User: The target is a putative pterin-4-alpha-carbinolamine dehydratase from unclassified Alphaproteobacteria.

Target sequence: MNNFKNQKCKPCSTKTPKMENSEIRKNLFLLNNWALNDSKDMIYKKFKFKNFSDSLNFVNLVGALAENEGHHPDISLGYGYCLIMIHTHAIKGLSLNDFILATKIDTINLD

Starting nanobody, numbered sequentially: QVQLVEYGGGSVQAGGYLRLSCVASGSVSRILLMGWYRQAPGKERELVASIIVEDSIKYADSVKGRFTISRDNAKNTVYLQMNSLKPEDTAVYYCAAYIRRGGFYLYWGQGTQVTVSS

A model of the two together, with the target as the first chain:
């Protein structure tokens, strides 16, 4: 169990250092079924649901969480699924915020 | 089904305080989000404060430092402490909750009037 759920996202600037590859792999290992893209600047996870309504409501909850944290994912929504893609645009890479947000998104989907 | 009921609205002088509560009852399984919204006459409904999973809290800029949201999970209740009230806080205040029950469901309360006179 990681400790990201107890942390808050912090503002980033273009001067915030990118997370190093070794730290990315360590933090990714602590997440539940999130993947890293080939460029190592985005983590992503596909969530599946029984219908479009559940997918849409999940997206709305992710949106509310993102607004509260001040850190926002890219989202692709379809019937029965939602692809969540998280990166730190200001640094064109990954920051601690990406892993904090990913962990909190996972708690929305717990039943 | 789930029912949300707001309590604590009323009339108060500017600079005063009120405490709202919202109680969720019925088939309440897992509450993912509870929040307060308000609507003044002729205006759109706006977020005032919300709490989502893992105590992620948001306030509207207009109420930061004056309003405090809190919850009591044992009672399925969310509170809004409103201090230093201003006439522009006059509105109907609504409670909302997202609840996970196999699927995801959004519920609204009936609203409670808050009136702040100068």
């Amino acid at each position: 169990m990681n400790n990201f759920k107890n942390q808050k996202c912090k503002p980033c600037s273009t001067k915030t250092p990118k997370m190093e590859n070794s730290e990315i792999r360590k933090n990714l290992f602590l997440l539940n079924n999130w993947a890293l893209n080939d460029s190592k600047d985005m983590i992503y996870k596909k969530f599946k649901f029984k219908n479009f309504s559940d997918s849409l409501n999940f997206v709305n909850l992710v949106g509310a969480l993102a607004e509260n944290e001040g850190h926002h994912p890219d989202i692709s929504l379809g019937y029965g699924y939602c692809l969540i893609m998280i990166h730190t645009h200001a640094i064109k890479g990954l920051s601690l915020n990406d892993f904090i947000l990913a962990t909190k998104i996972d708690t929305i989907n717990l039943d | 089904q789930v029912q949300l009921v707001e309590y604590g609205g009323g009339s108060v002088q500017a600079g005063g305080y009120l405490r709202l509560s919202c109680v969720a009852s019925g088939s309440v399984s897992r509450i993912l989000l509870m929040g307060w919204y308000r609507q003044a006459p002729g205006k759109e409904r706006e977020l005032v404060a919300s709490i989502i999973v893992e105590d992620s809290i948001k306030y509207a800029d207009s109420v930061k430092g004056r309003f405090t949201i809190s919850r009591d999970n044992a009672k399925n209740t969310v509170y809004l402490q409103m201090n230093s009230l201003k006439p522009e806080d006059t509105a109907v205040y609504y409670c909302a909750a997202y609840i996970r029950r196999g699927g995801f469901y959004l519920y609204w309360g009936q609203g409670t009037q808050v009136t702040v006179s100068s």

Reply: Every structure and binding effect here is computed from a model of the interface, not measured.

User: What does S56Y/G103Y do? The binder's S56, in CDR2, hydrogen-bonds to target N68 and E69, while its G103, in CDR3, grazes target D54.

Reply: It ranks far lower than the start, which remains the incumbent. No reliable binding pose emerges. Either ring could crowd a site suited to a small residue.

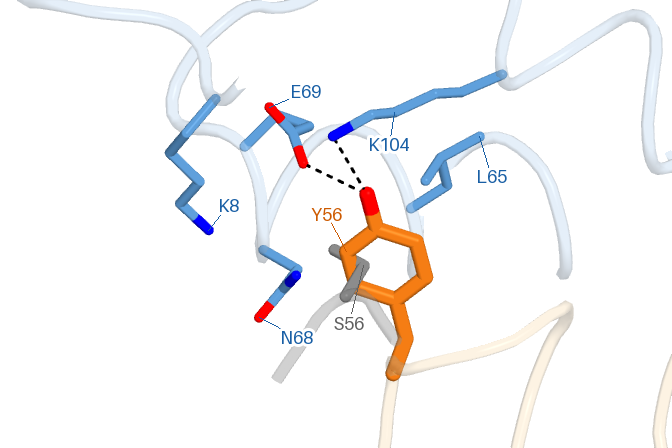
S56Y near target L65, N68 and E69, with the old side chain gray, the new one orange and target residues blue. Here and below, any dashes link polar atoms that lie close in one sampled model; the text counts only contacts that most of the models share.

User: What about K58Q/F104I? K58 in CDR2 rests against target N68. F104 in CDR3 contacts target F49, D54, N57, F58 and L61.

Reply: The predicted effect is positive, making this the incumbent. I104 gives up target F49, keeps N57, F58 and L61, and adds a backbone hydrogen bond to D54. Q58 only skims the surface, and S56 loses its hydrogen bonds. The smaller isoleucine may seat the loop better, though either substitution could explain the gain.

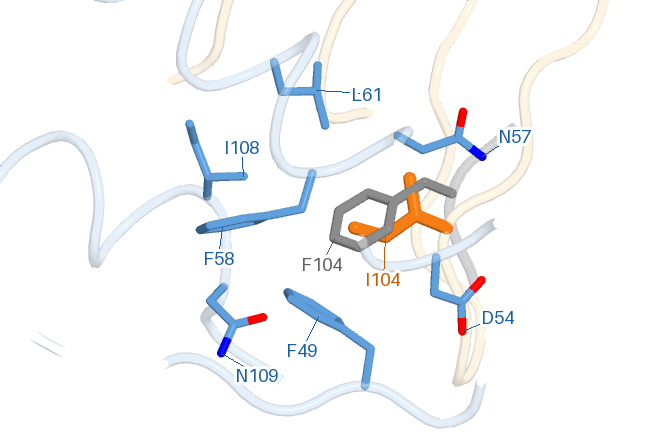
F104I among target F49, D54, N57, F58 and L61.

User: And I52L/I104L? I52 in CDR2 touches target A64. I104 lies against target N57, F58 and L61, with backbone hydrogen bonds to D54 and N57.

Reply: This variant ranks far lower, and the model cannot place it with confidence. Leucine matches isoleucine in size but branches farther from the backbone, so shape probably matters at one or both sites.

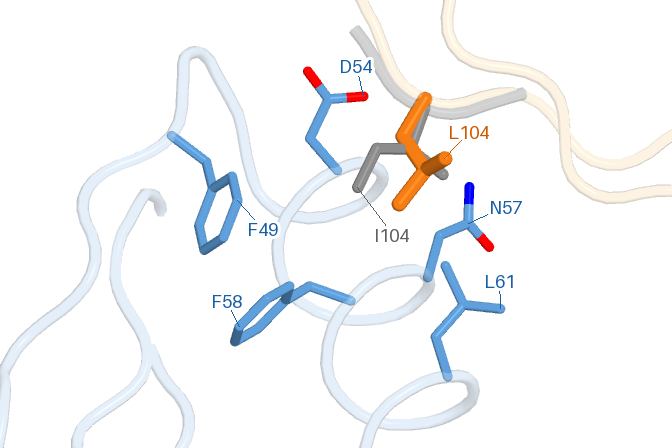
I104L beside target N57, F58 and L61.

User: How does R100K/Y105F fare? In CDR3, R100 hydrogen-bonds to target N109 and forms a salt bridge with D111, while Y105 brushes target N57.

Reply: The ranking is essentially unchanged, so the incumbent stays. K100 loses the hydrogen bond but keeps the salt bridge, and F105 still brushes N57. Preserving the charge and the ring seems sufficient.

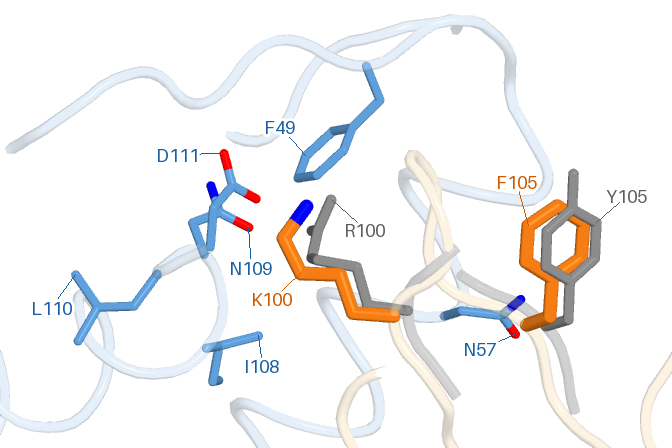
R100K and Y105F with target N57, N109 and D111.

User: Take L32Q/Y105D. L32 in CDR1 sits against target L61, and Y105 has light contact with target N57.

Reply: The predicted effect is strongly negative, with no dependable pose. A polar amide is probably a poor partner for L61, although replacing a ring with an acid at 105 may also hurt.

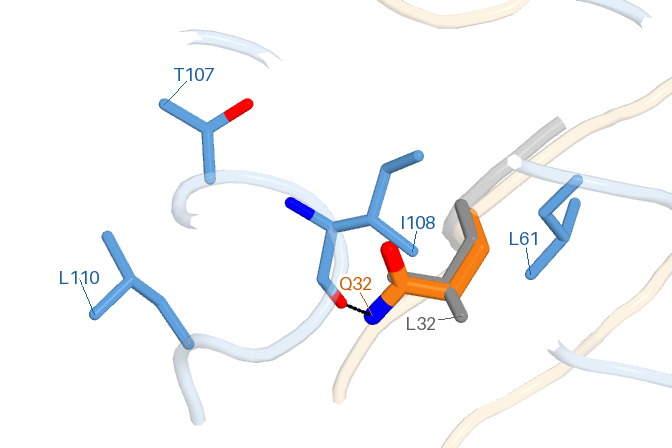
L32Q near target L61 and I108.

User: What happens with L32A/G102R? L32 touches target L61, and G102 in CDR3 has no consistent partner.

Reply: It ranks much lower and finds no convincing placement. Alanine may be too short to cover L61, or the loop may need glycine's flexibility.

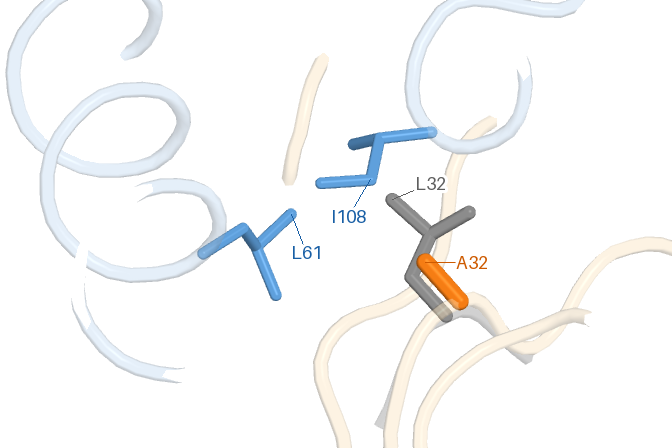
L32A facing target L61 and I108.

User: And L32F/Y105N, at the positions facing target L61 and N57, respectively?

Reply: This ranks lower, so the incumbent holds. F32 reaches target I108 as well as L61, and N105 still skims N57, but binder R100 loses its contact with target N109. The ring may nudge CDR3 aside, or the loop may miss its tyrosine.

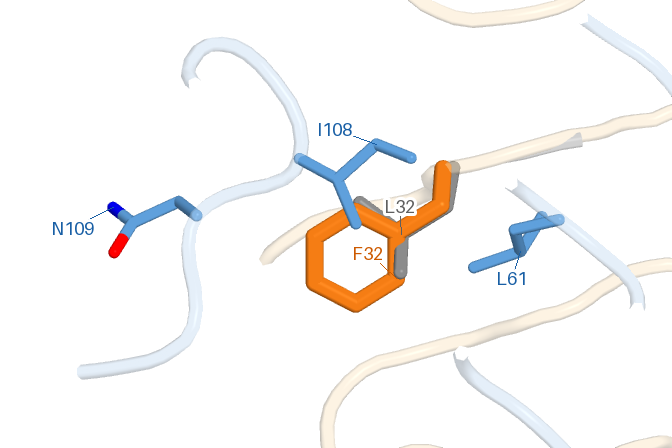
L32F with target L61, I108 and N109.

User: What of R30K/E54L? R30 in CDR1 hydrogen-bonds to the backbone of target T107, and the binder's E54, in CDR2, leans on the same residue.

Reply: The predicted effect is neutral, and neither substitution is kept. K30 bonds instead to the backbone of target L110 and D111, while L54 touches target K5 and T107. Lysine apparently stands in for arginine as a long, positive hydrogen-bond donor.

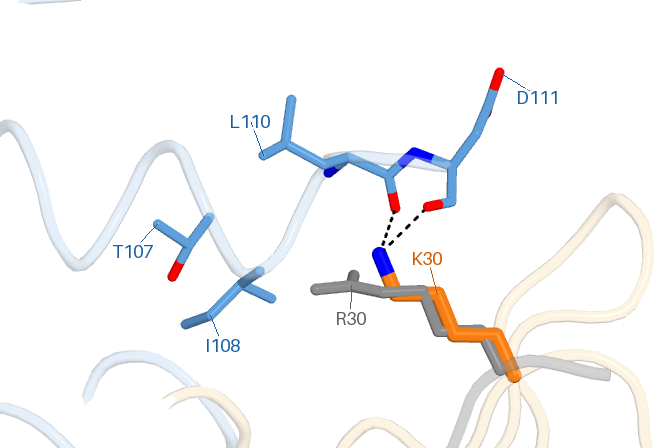
R30K near target T107, L110 and D111.

User: How about Y98V/R100M? Y98 in CDR3 lies against target N57 and L61, and R100 engages target N109 and D111.

Reply: The variant falls far below the incumbent, with its pose uncertain. Valine lacks the ring's reach and methionine cannot form a salt bridge, so either loss could be responsible.

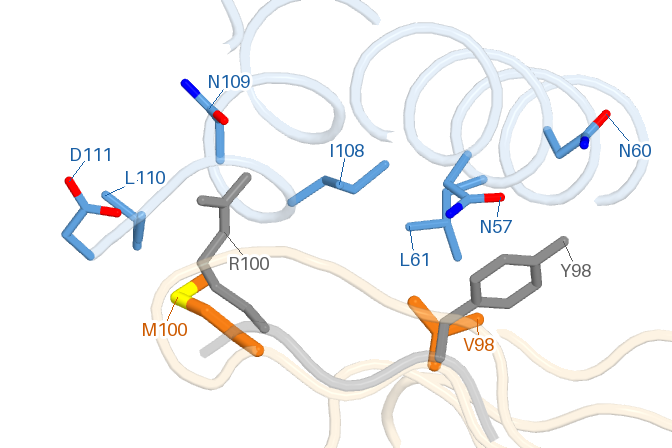
Y98V/R100M overlaid on the incumbent's pose, with target N57, L61, N109 and D111.

User: What does R30D/Y98E give? R30 bonds to the target's T107 backbone, and Y98 contacts its N57 and L61.

Reply: A large negative effect is predicted, and no clear binding mode remains. Aspartate cannot donate arginine's hydrogen bond and may repel target D111. Glutamate would also put a charge beside hydrophobic L61.

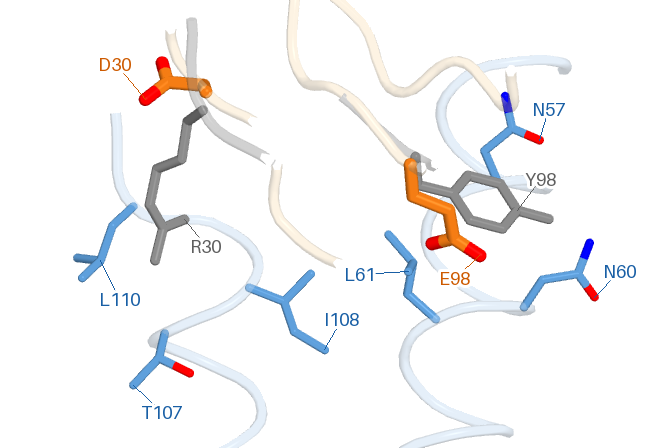
R30D/Y98E overlaid on the incumbent's pose, with target N57, L61 and T107.

User: And R30Y/Y105F, changing the hydrogen-bond donor to target T107 and the ring near target N57?

Reply: It ranks far lower, without a trustworthy pose. Y105F was tolerated alongside R100K, so R30Y is the likelier cause. A rigid, uncharged ring probably cannot approach the target backbone as arginine does.

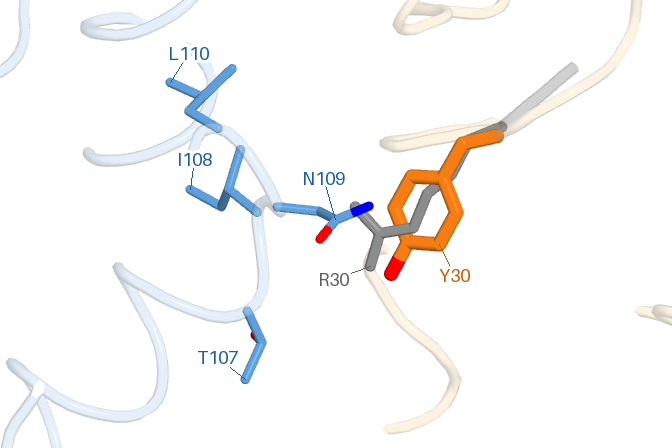
R30Y beside target T107 and L110.

User: What about R30W/E54L? Both original residues contact target T107.

Reply: The predicted effect is sharply negative, and the placement is unreliable. E54L also appeared in the neutral variant with R30K, which points to tryptophan as a poor replacement for a flexible, positive side chain.

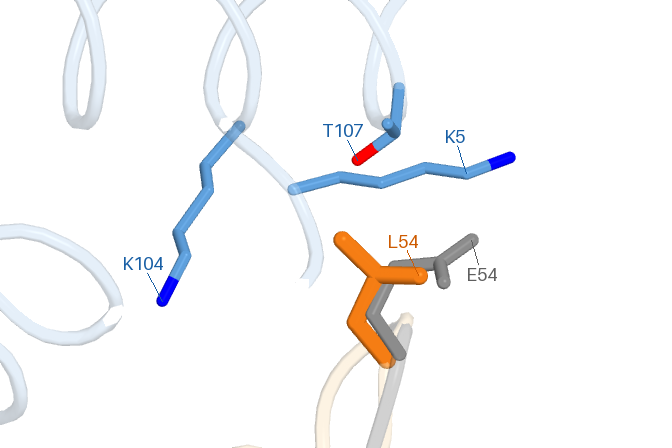
E54L near target K5, K104 and T107.

User: Consider R30G/L106H. R30 bonds to the backbone of target T107, and L106 in CDR3 just reaches target N57.

Reply: This ranks much lower, with no settled pose. Glycine removes the bonding side chain altogether, a plausible cause, though histidine's contribution cannot be separated.

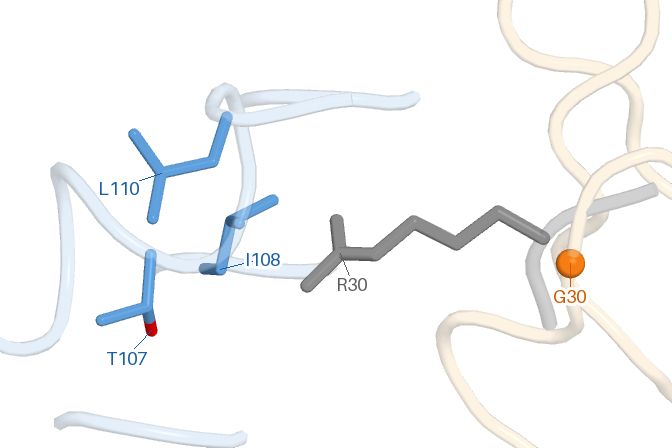
R30G with target T107, I108 and L110.

User: And R30S/G103F, where R30 bonds to target T107 and G103 skirts target D54?

Reply: The variant ranks far lower and yields no credible complex. Serine is probably too short to replace arginine, and phenylalanine may not fit where glycine sits.

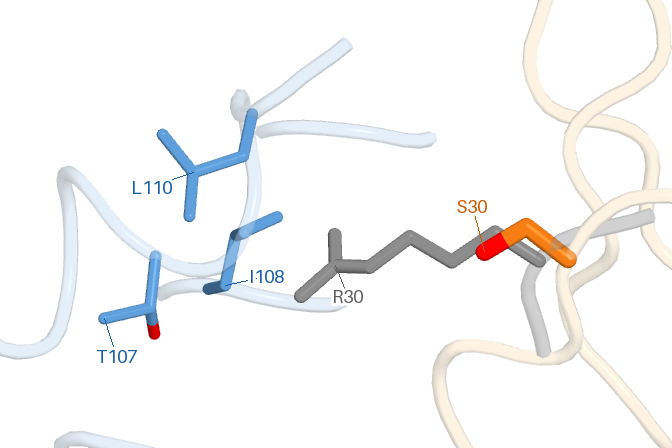
R30S overlaid on the incumbent's pose, with target T107, I108 and L110.

User: What does D55V/Q58G do? In CDR2, D55 makes no lasting target contact, and Q58 lightly touches target A64, E67 and N68.

Reply: The predicted effect is strongly positive, and this becomes the incumbent. V55 nestles against target L65, K104, T107 and I108, while G58 only grazes N68. Binder I52 gains target I108 and binder E54 forms a salt bridge with target K5, although I104 loses target L61. Valine probably fills a largely nonpolar patch that aspartate could not use, but glycine may also help the loop settle.

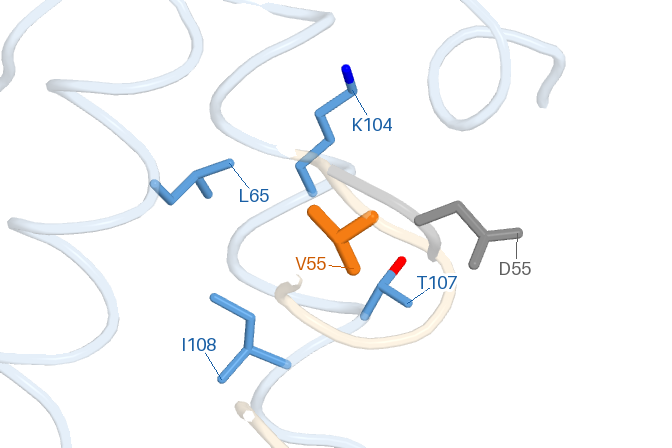
D55V with target L65, K104, T107 and I108, the old binder overlaid on the new pose.

User: How does L32Y/G103N compare? L32 contacts target L61, and G103 lies at the edge of target K50 and D54.

Reply: It ranks far lower, so the incumbent stands. Y32 keeps target L61 and hydrogen-bonds to the L110 backbone, while N103 brushes target S53. Binder R30 trades its bonds to target T107 and L110 for one to N109. Tyrosine may be displacing the arginine, though losing G103 could matter too.

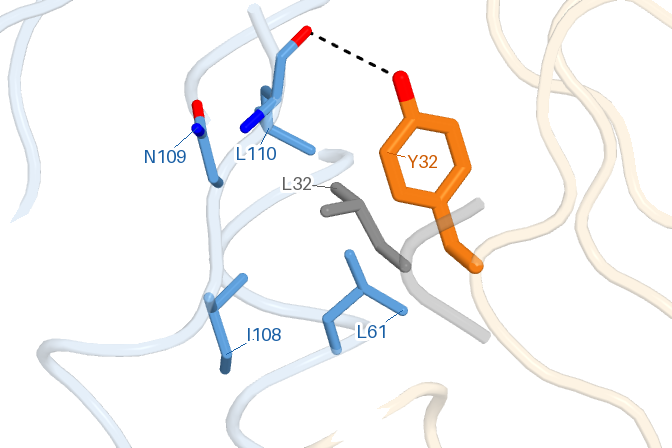
L32Y near target L61, N109 and L110.

User: And V28I/L33Y? In CDR1, V28 has no regular target partner, and L33 touches target L61.

Reply: This variant ranks higher and becomes the incumbent. Y33 spans target L61 and A64, while I28 still makes no consistent contact. V55 lets go of target L65 but gains K5 and a backbone hydrogen bond to K104, and R100 loses its bond to target N109. Broader coverage of the helix by tyrosine is the likely benefit, although the substitutions are not tested separately.

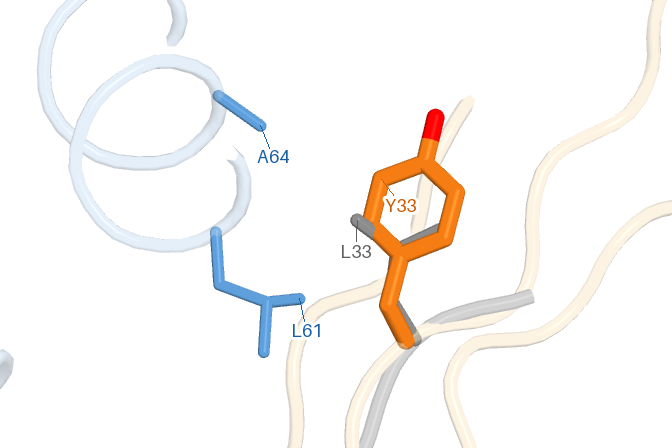
L33Y against target L61 and A64.

User: Which design is best overall?

Reply: The one carrying V28I/L33Y/D55V/K58G/F104I, which ranks far higher than the start and has a confidently predicted interface.

Final sequence: QVQLVEYGGGSVQAGGYLRLSCVASGSISRILYMGWYRQAPGKERELVASIIVEVSIGYADSVKGRFTISRDNAKNTVYLQMNSLKPEDTAVYYCAAYIRRGGIYLYWGQGTQVTVSS

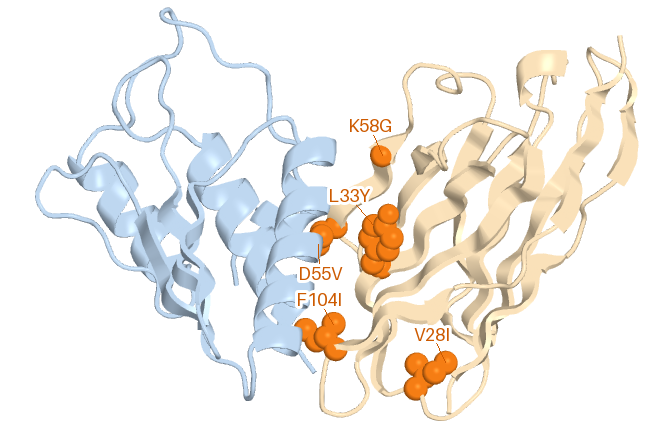
The final complex, with the target pale blue, the binder pale orange and side chains that differ from the start as orange spheres.

User: What does this target want from a binder?

Reply: The predictions favor close-fitting, mostly hydrophobic cover over its helices. Binder L32, Y33 and Y98 surround target L61, and I104 meets target N57 and F58 while its backbone bonds to D54 and N57. In CDR2, branched I52, V53 and V55 together cover target A64, L65, K104, T107 and I108, with S50 and S56 hydrogen-bonding to target N68.

Near the target's C-terminus, long positive side chains are favored: one at binder position 30 for backbone hydrogen bonds around T107 and L110, and one at 100 for the salt bridge with D111. Arginine and lysine rank alike at both.

The predictions argue against short, acidic or aromatic residues at 30, against replacing L32 or enlarging G103, and against assuming leucine can stand in for isoleucine. Because every variant pairs substitutions, these preferences are inferences, best supported where they recur, as at positions 30 and 32.